Substitutions in a minibinder against Mini-ribonuclease 3

The target is Mini-ribonuclease 3 from Bacillota: MENTSVHSLADEISPLTLAFVGDGVYDLLVREYLVRKANRSVGELNKIKVSLVNCKSQAEFAKVLMPTLTEKELAVYKRGRNAAPKCTPKNGSVADYHSATGLEALFGYLQINKDQSRINELFEIIIHTRFGE

The starting binder is an 86-residue miniprotein: SLSAEEQEERASDMVDELLEAMRKAPSPRTRELSFRVIRAWEAVQREGATPENLRRLRDLAREVERAVADAEREERRRSGGGGSSQ

The two are predicted to dock like this:
């Protein structure tokens, strides 16, 4: 089914469900990037991956991306951010957890809409922010 | 009085609002201020919502408000006289 309408299936999915999808999307993007970049042990790959997917890093990336988001993308981010629980794991910041959930909702939204081109554009900005590429 | 965590939440919300406002009012000045706001947020993430970091954010917020107002006036000047001819 082609997704050509202004209103899409992704618009009907709750922001936390979108974040559930986006968590997997973003994690896969990071894993693939790291493997393509260098052949390392799984332990080393996992340490680097954690540094890119933790809430603090995702919160920074969310803010870096905000100036480039469309109106719809910003709305999705805000829905995910605002839907996040008020409590976090004891080692995390509530603010970072909320921003990270918004970022994941955005990636989930784009994934459900099958907008791989936009996912790749946003992910390249994230990689450039972290590694200067 | 707010806890350090509550101060950080307020700072994160303020940063998001500033970035959104600047995104909606693009200009050379708002692009420059977007980078400065992001840098200020990184300092909060690294050092916490210290009085210095919060003052820096508040000072930036005032600059952002002026820059957004300037950009909006310039946009109204450009588009308010033209109207759509479609």
């Amino acid at each position: 089914m082609e997704n050509t309408s202004v209103h899409s299936l992704a618009d009907e999915i709750s922001p936390l469900t979108l974040a559930f999808v986006g968590d997997g999307v973003y994690d896969l993007l990071v894993r693939e990037y790291l493997v393509r970049k260098a052949n390392r042990s799984v332990g080393e790959l996992n340490k680097i991956k954690v540094s890119l997917v933790n809430c603090k890093s995702q919160a920074e990336f969310a803010k870096v991306l905000m100036p480039t988001l469309t109106e719809k993308e910003l709305a999705v981010y805000k829905r995910g951010r605002n839907a996040a629980p008020k409590c976090t794991p004891k080692n995390g910041s509530v603010a970072d957890y909320h921003s990270a959930t918004g970022l994941e909702a955005l990636f989930g939204y784009l994934q459900i809409n099958k907008d791989q081109s936009r996912i790749n554009e946003l992910f390249e900005i994230i990689i450039h922010t972290r590694f200067g590429e | 009085s707010l806890s350090a965590e509550e101060q950080e939440e307020r700072a994160s919300d303020m940063v998001d609002e500033l970035l959104e406002a600047m995104r909606k009012a693009p200009s050379p000045r708002t692009r420059e201020l977007s980078f400065r706001v992001i840098r200020a947020w990184e300092a909060v993430q690294r050092e916490g919502a210290t009085p210095e970091n919060l003052r820096r954010l508040r000072d930036l917020a005032r600059e952002v408000e002026r820059a957004v107002a300037d950009a909006e006036r310039e946009e109204r000047r450009r588009s308010g006289g033209g109207g759509s001819s479609q």

The site is mostly helical. Target Lys63 meets both of the binder's contacting helices, with nonpolar Val64, Met66, Pro67 and Leu74 nearby and charged Glu71, Lys78 and Arg81 beyond. At the other end lie target Lys56, Glu60 and the stretch from Ser93 to Asp96. All structures and outcomes here are computed predictions, not measurements. Every substitution is made in the binder, on the running best.

In round 1, glutamine 45 to serine is predicted to make binding weaker. Gln45 packs against target Lys56 and hydrogen bonds to its backbone and to target Asp96. Serine only grazes them, probably because it lacks the reach.

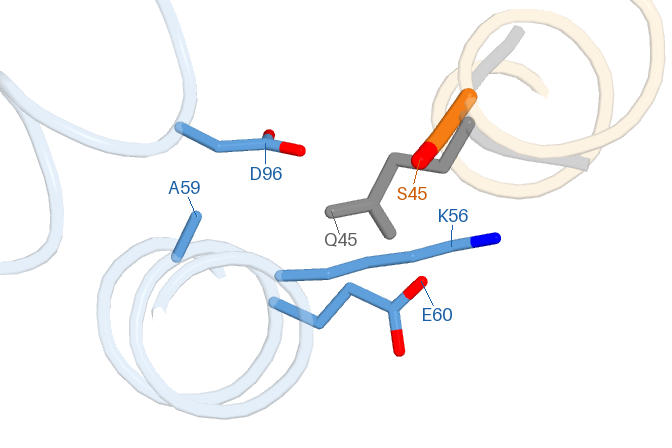
Glutamine 45 to serine near target Lys56, Glu60 and Asp96, with the old side chain gray, the new one orange and target residues blue. Throughout, dashed lines are the polar contacts of just the one model drawn; the text goes by what most predictions agree on, which may be fewer bonds.

Round 2 pairs glutamate 9 to aspartate with glutamine 45 to threonine, which is computed to be highly unfavorable for binding. The variant cannot be placed reliably on the target. Both side chains shorten, which may cost Glu9's packing on target Val94 and Gln45's hydrogen bonds.

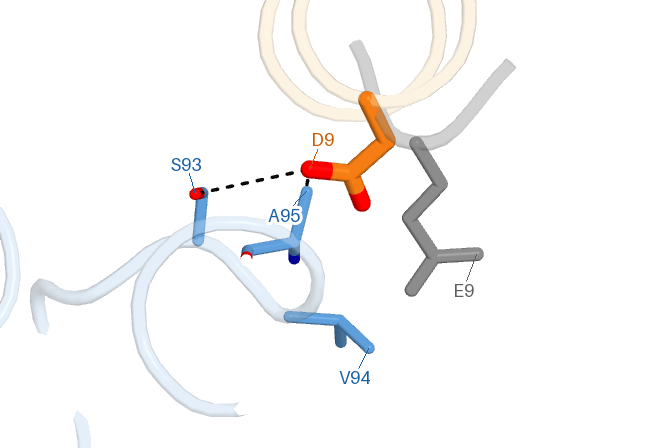
Glutamate 9 to aspartate beside target Ser93, Val94 and Ala95.

In round 3, phenylalanine 35 to proline with glutamate 42 to leucine is expected to lower affinity sharply. No dependable complex emerges. Leucine removes an acid beside target Glu60, while proline replaces a residue with no lasting target contact and could distort the second helix. The pair cannot separate these effects.

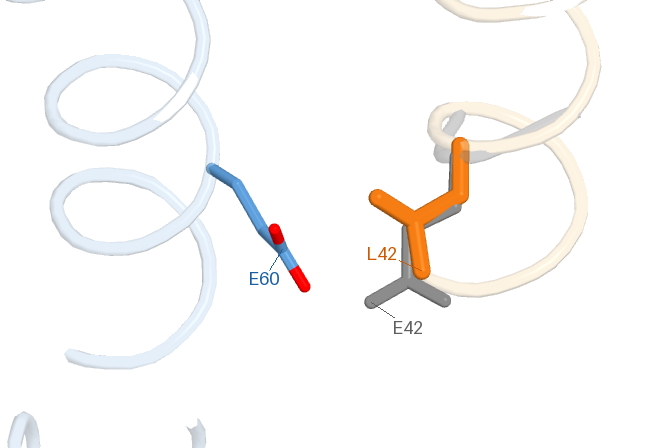
Glutamate 42 to leucine near target Glu60, overlaid on the earlier pose.

The round 4 variant, glutamate 5 to methionine with glutamate 9 to aspartate, is expected to show far weaker binding than the running best. Both glutamates rest on target Val94, and the new binding position is uncertain. Asp9 is shared with round 2 and is a poor helix former, but it is never tested alone.

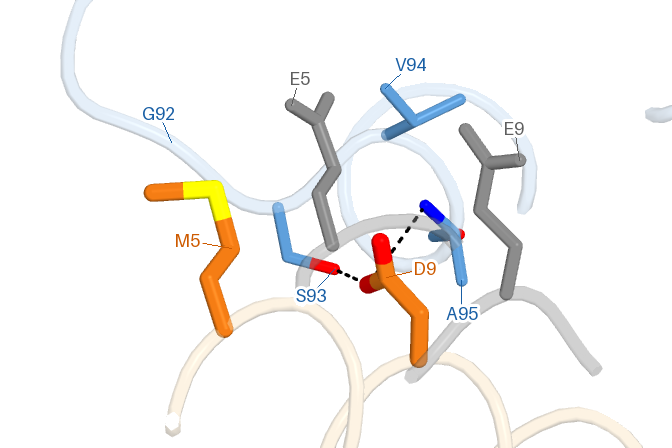
Glutamate 5 to methionine and glutamate 9 to aspartate near target Gly92 to Ala95.

In round 5, glutamate 9 to tyrosine with tryptophan 41 to glutamate is predicted to reduce affinity greatly. A bulky ring arrives near target Val94, and an acid replaces the ring lying against target Lys63. With no trustworthy pose, either could be responsible.

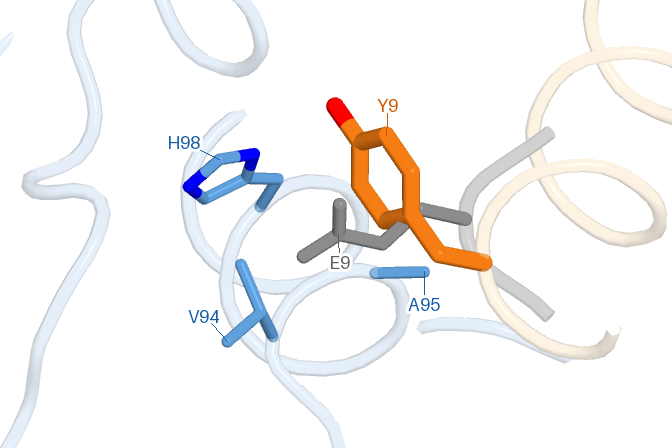
Glutamate 9 to tyrosine near target Val94, Ala95 and His98.

Round 6 scores glutamate 42 to aspartate, and the computed verdict is a large loss. Glu42 packs on target Glu60 despite their like charges. Aspartate keeps the charge on a shorter chain less suited to a helix, but the variant has no reliable pose, and contacts alone do not explain so large a drop.

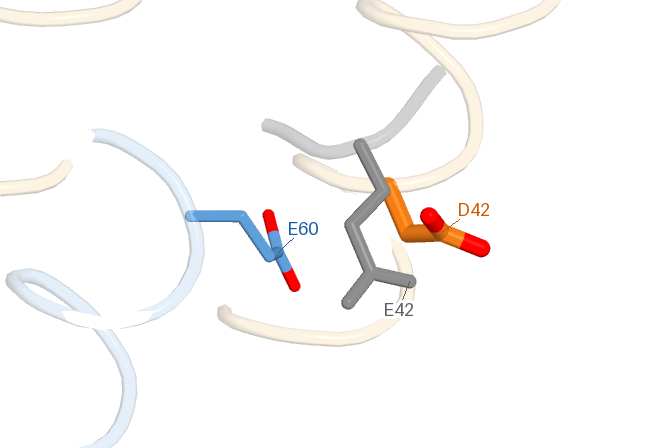
Glutamate 42 to aspartate beside target Glu60.

In round 7, leucine 19 to glutamate with isoleucine 38 to leucine makes predicted binding much weaker. Leu19 covers target Lys63 and Met66, and Ile38 covers target Lys63 and Val64. The variant finds no convincing fit, plausibly because a charge enters this nonpolar patch, though the reshaped side chain at 38 may contribute.

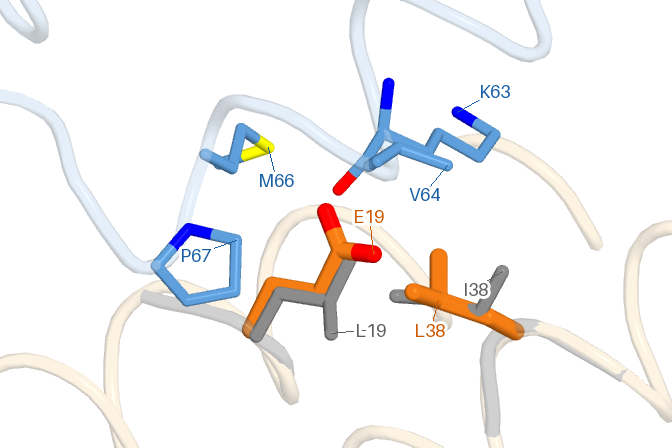
Leucine 19 to glutamate and isoleucine 38 to leucine by target Lys63, Val64, Met66 and Pro67, overlaid on the earlier pose.

In round 8, glutamate 9 to threonine with valine 15 to threonine is modelled as favorable for binding. Position 9 leaves target Val94 and just brushes target Ala95. Thr15, similar in shape to valine, still packs on target Lys63, which gains a hydrogen bond to the backbone of binder Ser12. That bond may help, but neither substitution can take sole credit. Both are carried forward.

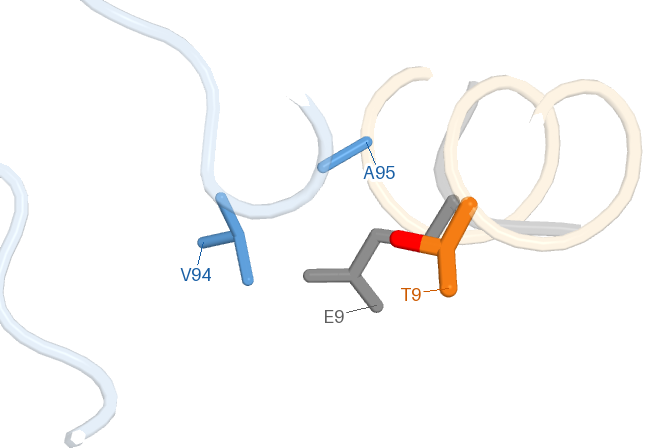
Glutamate 9 to threonine near target Val94 and Ala95.

In round 9, arginine 23 to asparagine with tryptophan 41 to leucine is expected to lower affinity severely. Arg23 forms a salt bridge with target Glu71, bonds to the backbone of target Leu69 and packs on target Pro67. Asparagine cannot supply that charge, and leucine offers target Lys63 less surface than tryptophan. The resulting pose is unreliable.

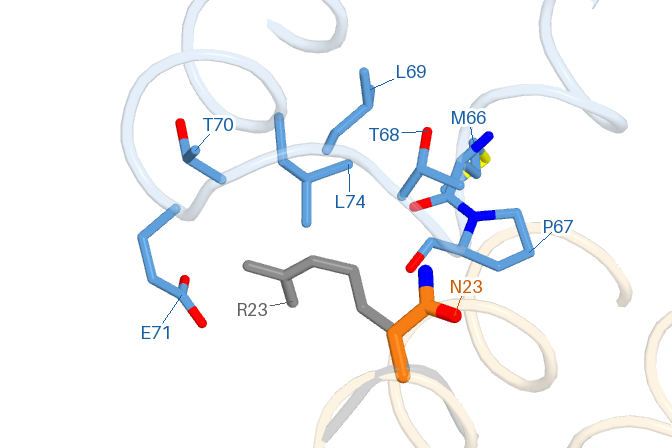
Arginine 23 to asparagine near target Met66 to Glu71 and Leu74, overlaid on the earlier pose.

The round 10 variant, phenylalanine 35 to proline alone, is predicted to show weaker binding than the running best. Neither residue holds a contact with the target, so the cost is probably structural: proline lacks the backbone NH that a helix uses for hydrogen bonding.

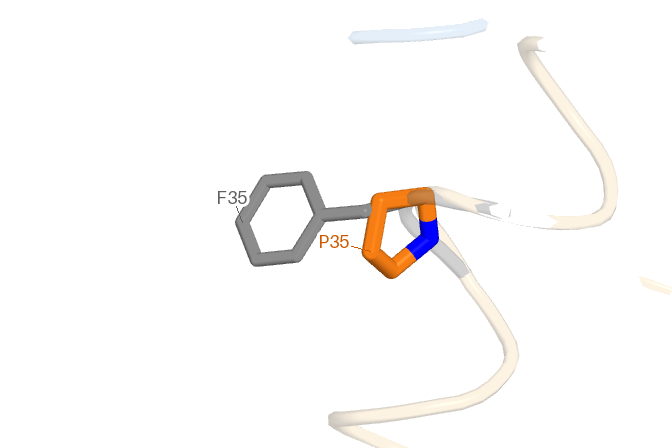
Phenylalanine 35 to proline, with no target residue close enough to draw.

In round 11, glutamate 8 to tyrosine is predicted to enhance affinity. Glu8 only skims target Ser93 and Ala95, whereas tyrosine packs on both and on target Asp96, to which it also hydrogen bonds. A neutral ring with a hydroxyl appears to suit this acidic edge better than another acid. Binder Glu5 loses its packing on target Val94, while binder Arg23 gains packing on target Leu74. Tyr8 joins the running best.

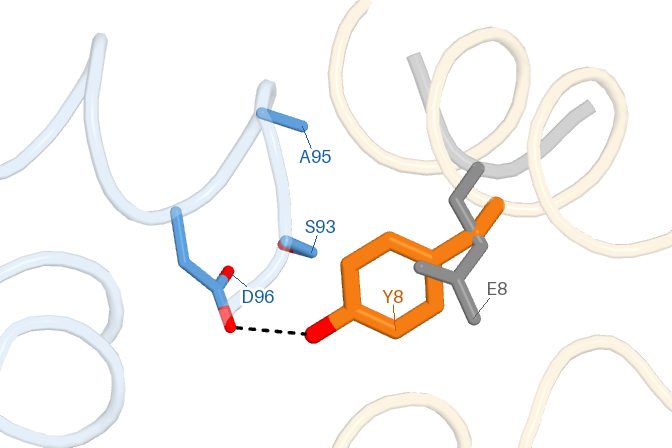
Glutamate 8 to tyrosine beside target Ser93, Ala95 and Asp96.

Round 12 scores aspartate 16 to phenylalanine with glutamine 45 to lysine, and the predicted verdict is a heavy loss. Asp16 forms salt bridges with target Lys63 and Arg81, which phenylalanine cannot do, and lysine brings a positive charge toward target Lys56. Either might explain why no credible complex forms.

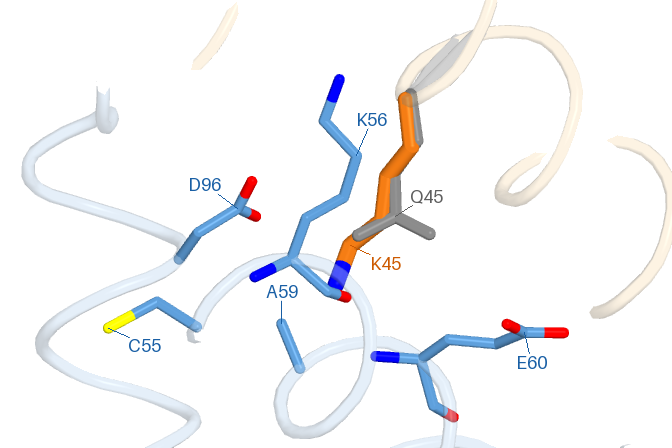
Glutamine 45 to lysine near target Lys56, Glu60 and Asp96, overlaid on the earlier pose.

In round 13, tryptophan 41 to phenylalanine makes computed binding far weaker. Even this conservative change leaves the pose uncertain. Tryptophan's larger ring system probably covers target Lys63 in a way that phenylalanine cannot, a reading consistent with the glutamate and leucine variants.

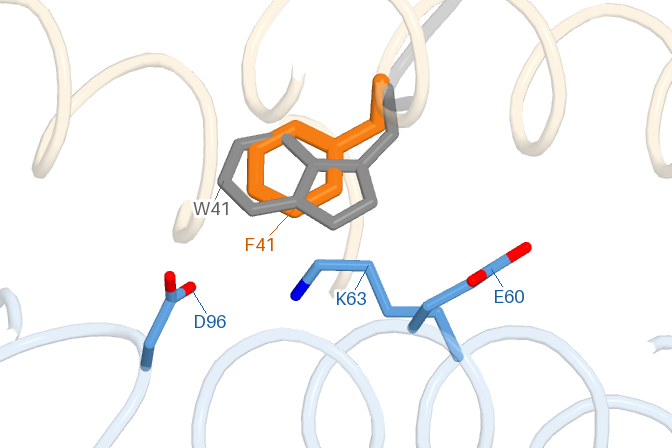
Tryptophan 41 to phenylalanine near target Glu60, Lys63 and Asp96, overlaid on the earlier pose.

In round 14, glutamate 5 to glycine with arginine 23 to tyrosine is predicted to be very unfavorable for binding. Glycine loses Glu5's hydrogen bond to the backbone of target Val94 and may loosen the helix. Tyr23 packs along target Leu69 to Glu71 and Leu74 and bonds to the target backbone, but gives up the Glu71 salt bridge and Pro67 contact. The blame cannot be divided.

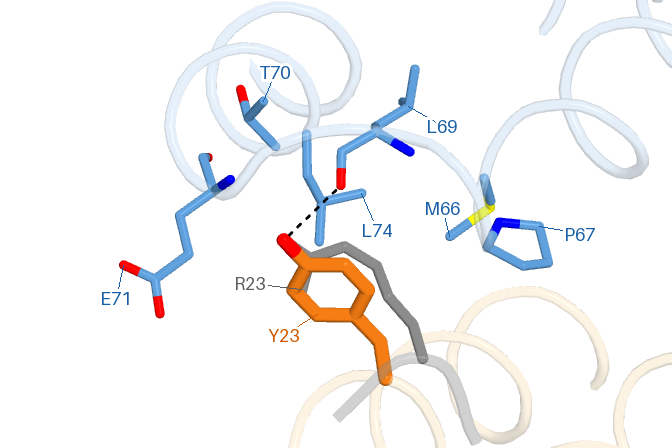
Arginine 23 to tyrosine near target Pro67, Leu69, Thr70, Glu71 and Leu74.

In round 15, arginine 23 to isoleucine with glutamine 45 to methionine is expected to lower affinity substantially. The binder shifts. Ile23 meets target Met66 and Leu74, while Met45 leaves target Lys56 and Asp96 for Glu60, Phe61 and Thr129. Binder Tyr8 loses its packing on target Ser93 and Ala95 and its bond to Asp96, and new polar contacts elsewhere apparently fail to compensate.

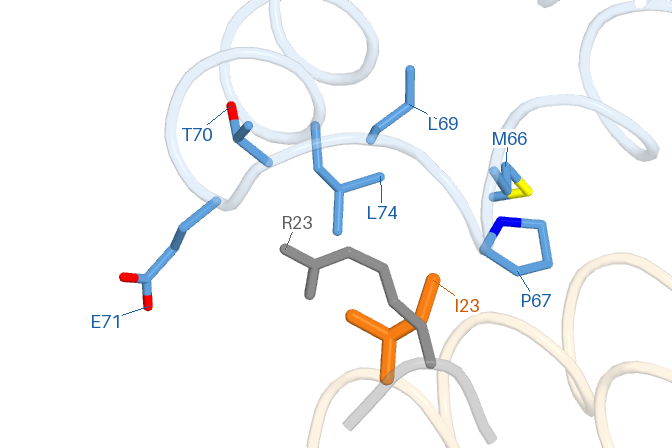
Arginine 23 to isoleucine near target Met66, Pro67, Glu71 and Leu74.

The round 16 variant, arginine 23 to valine with glutamine 45 to serine, is expected to show stronger binding than the running best. Val23 gives up arginine's polar contacts but still packs on target Pro67 and Leu74, and Ser45 keeps only a hydrogen bond from its backbone to target Lys56. Binder Ser34 and Ile38 now reach target Pro67, suggesting that smaller side chains allow closer seating, although Ser12's backbone bond is lost. Ser45 alone is a loss in round 1, so its effect may depend on context, or valine may outweigh it. Both are kept.

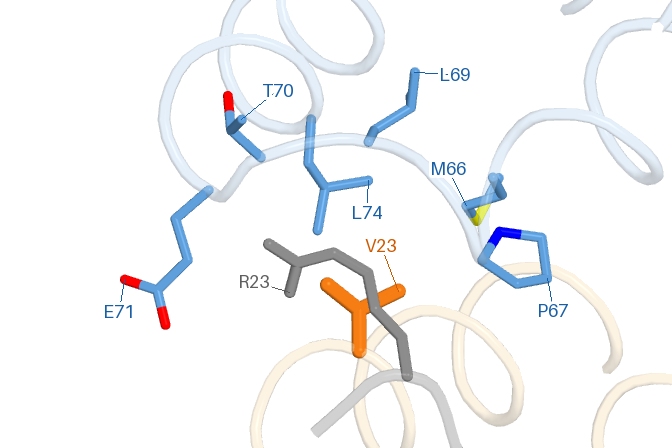
Arginine 23 to valine near target Met66, Pro67, Glu71 and Leu74.

In round 17, glutamate 42 to leucine with arginine 46 to glutamine is predicted to leave affinity about the same. Leu42 replaces a like-charge encounter with packing on target Glu60, which Gln46 just grazes and binder Ser45 now also meets. Binder Thr9 and Asp16 lose packing on target Ala95 and Met66, perhaps cancelling any benefit. The running best stands.

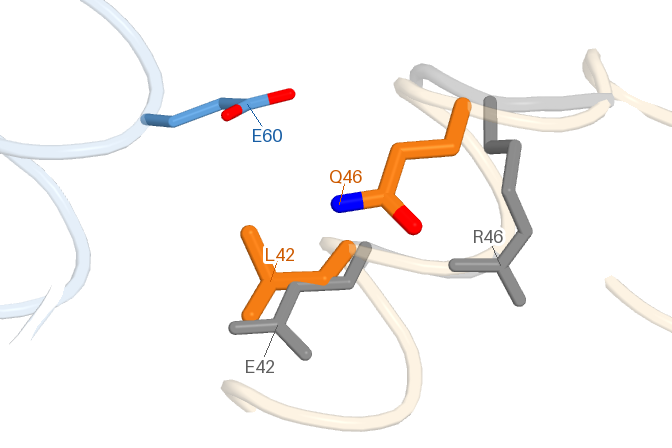
Glutamate 42 to leucine and arginine 46 to glutamine near target Glu60.

Round 18 scores glutamate 5 to tryptophan with leucine 19 to asparagine, and the computed verdict is a steep loss. Glu5 hardly reaches target Thr88 and Val94, whereas Leu19 packs on target Lys63 and Met66. As in round 7, a polar residue at 19 accompanies an unreliable pose, though the bulky tryptophan may also interfere.

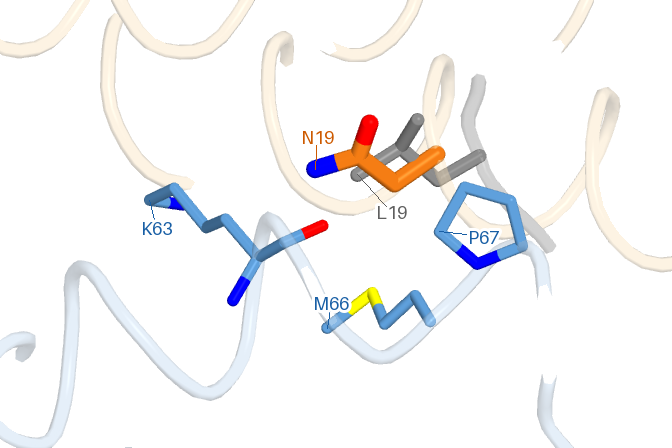
Leucine 19 to asparagine near target Lys63, Met66 and Pro67.

The best design overall comes from round 16 and carries Tyr8, Thr9, Thr15, Val23 and Ser45. It is predicted to bind far better than the start, with a confidently modelled interface: SLSAEEQYTRASDMTDELLEAMVKAPSPRTRELSFRVIRAWEAVSREGATPENLRRLRDLAREVERAVADAEREERRRSGGGGSSQ

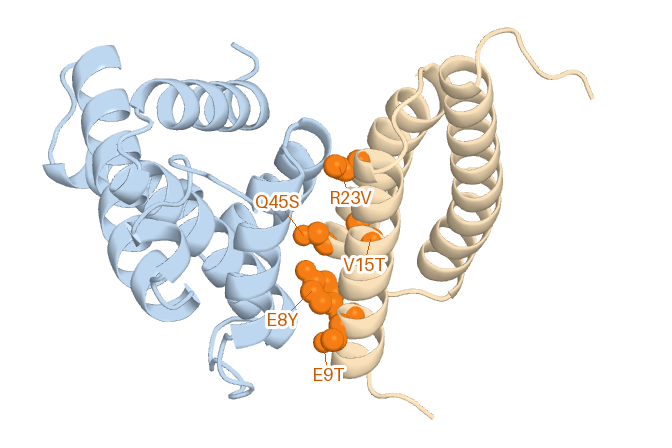
The final complex, with the target pale blue, the binder pale orange and side chains that differ from the start as orange spheres.

The predictions favor a binder that surrounds target Lys63, with packing from Thr15, Leu19, Ile38 and especially Trp41, a hydrogen bond from Ser12 and a salt bridge from Asp16. Acids at binder positions 16 and 20 complement target Arg81 and Lys78. Around target Met66, Pro67 and Leu74, the favored side chains are nonpolar, with leucine at 19 and compact valine at 23, the latter tested only alongside Ser45. At the other end, they favor tyrosine at 8 against target Asp96, and threonine at 9 when paired with Thr15.

They argue against shrinking Trp41, placing aspartate at 42 or putting proline into the second helix. Less firmly, since these come only in pairs, they disfavor aspartate at 9, polar residues at 19 and removing the acid at 16.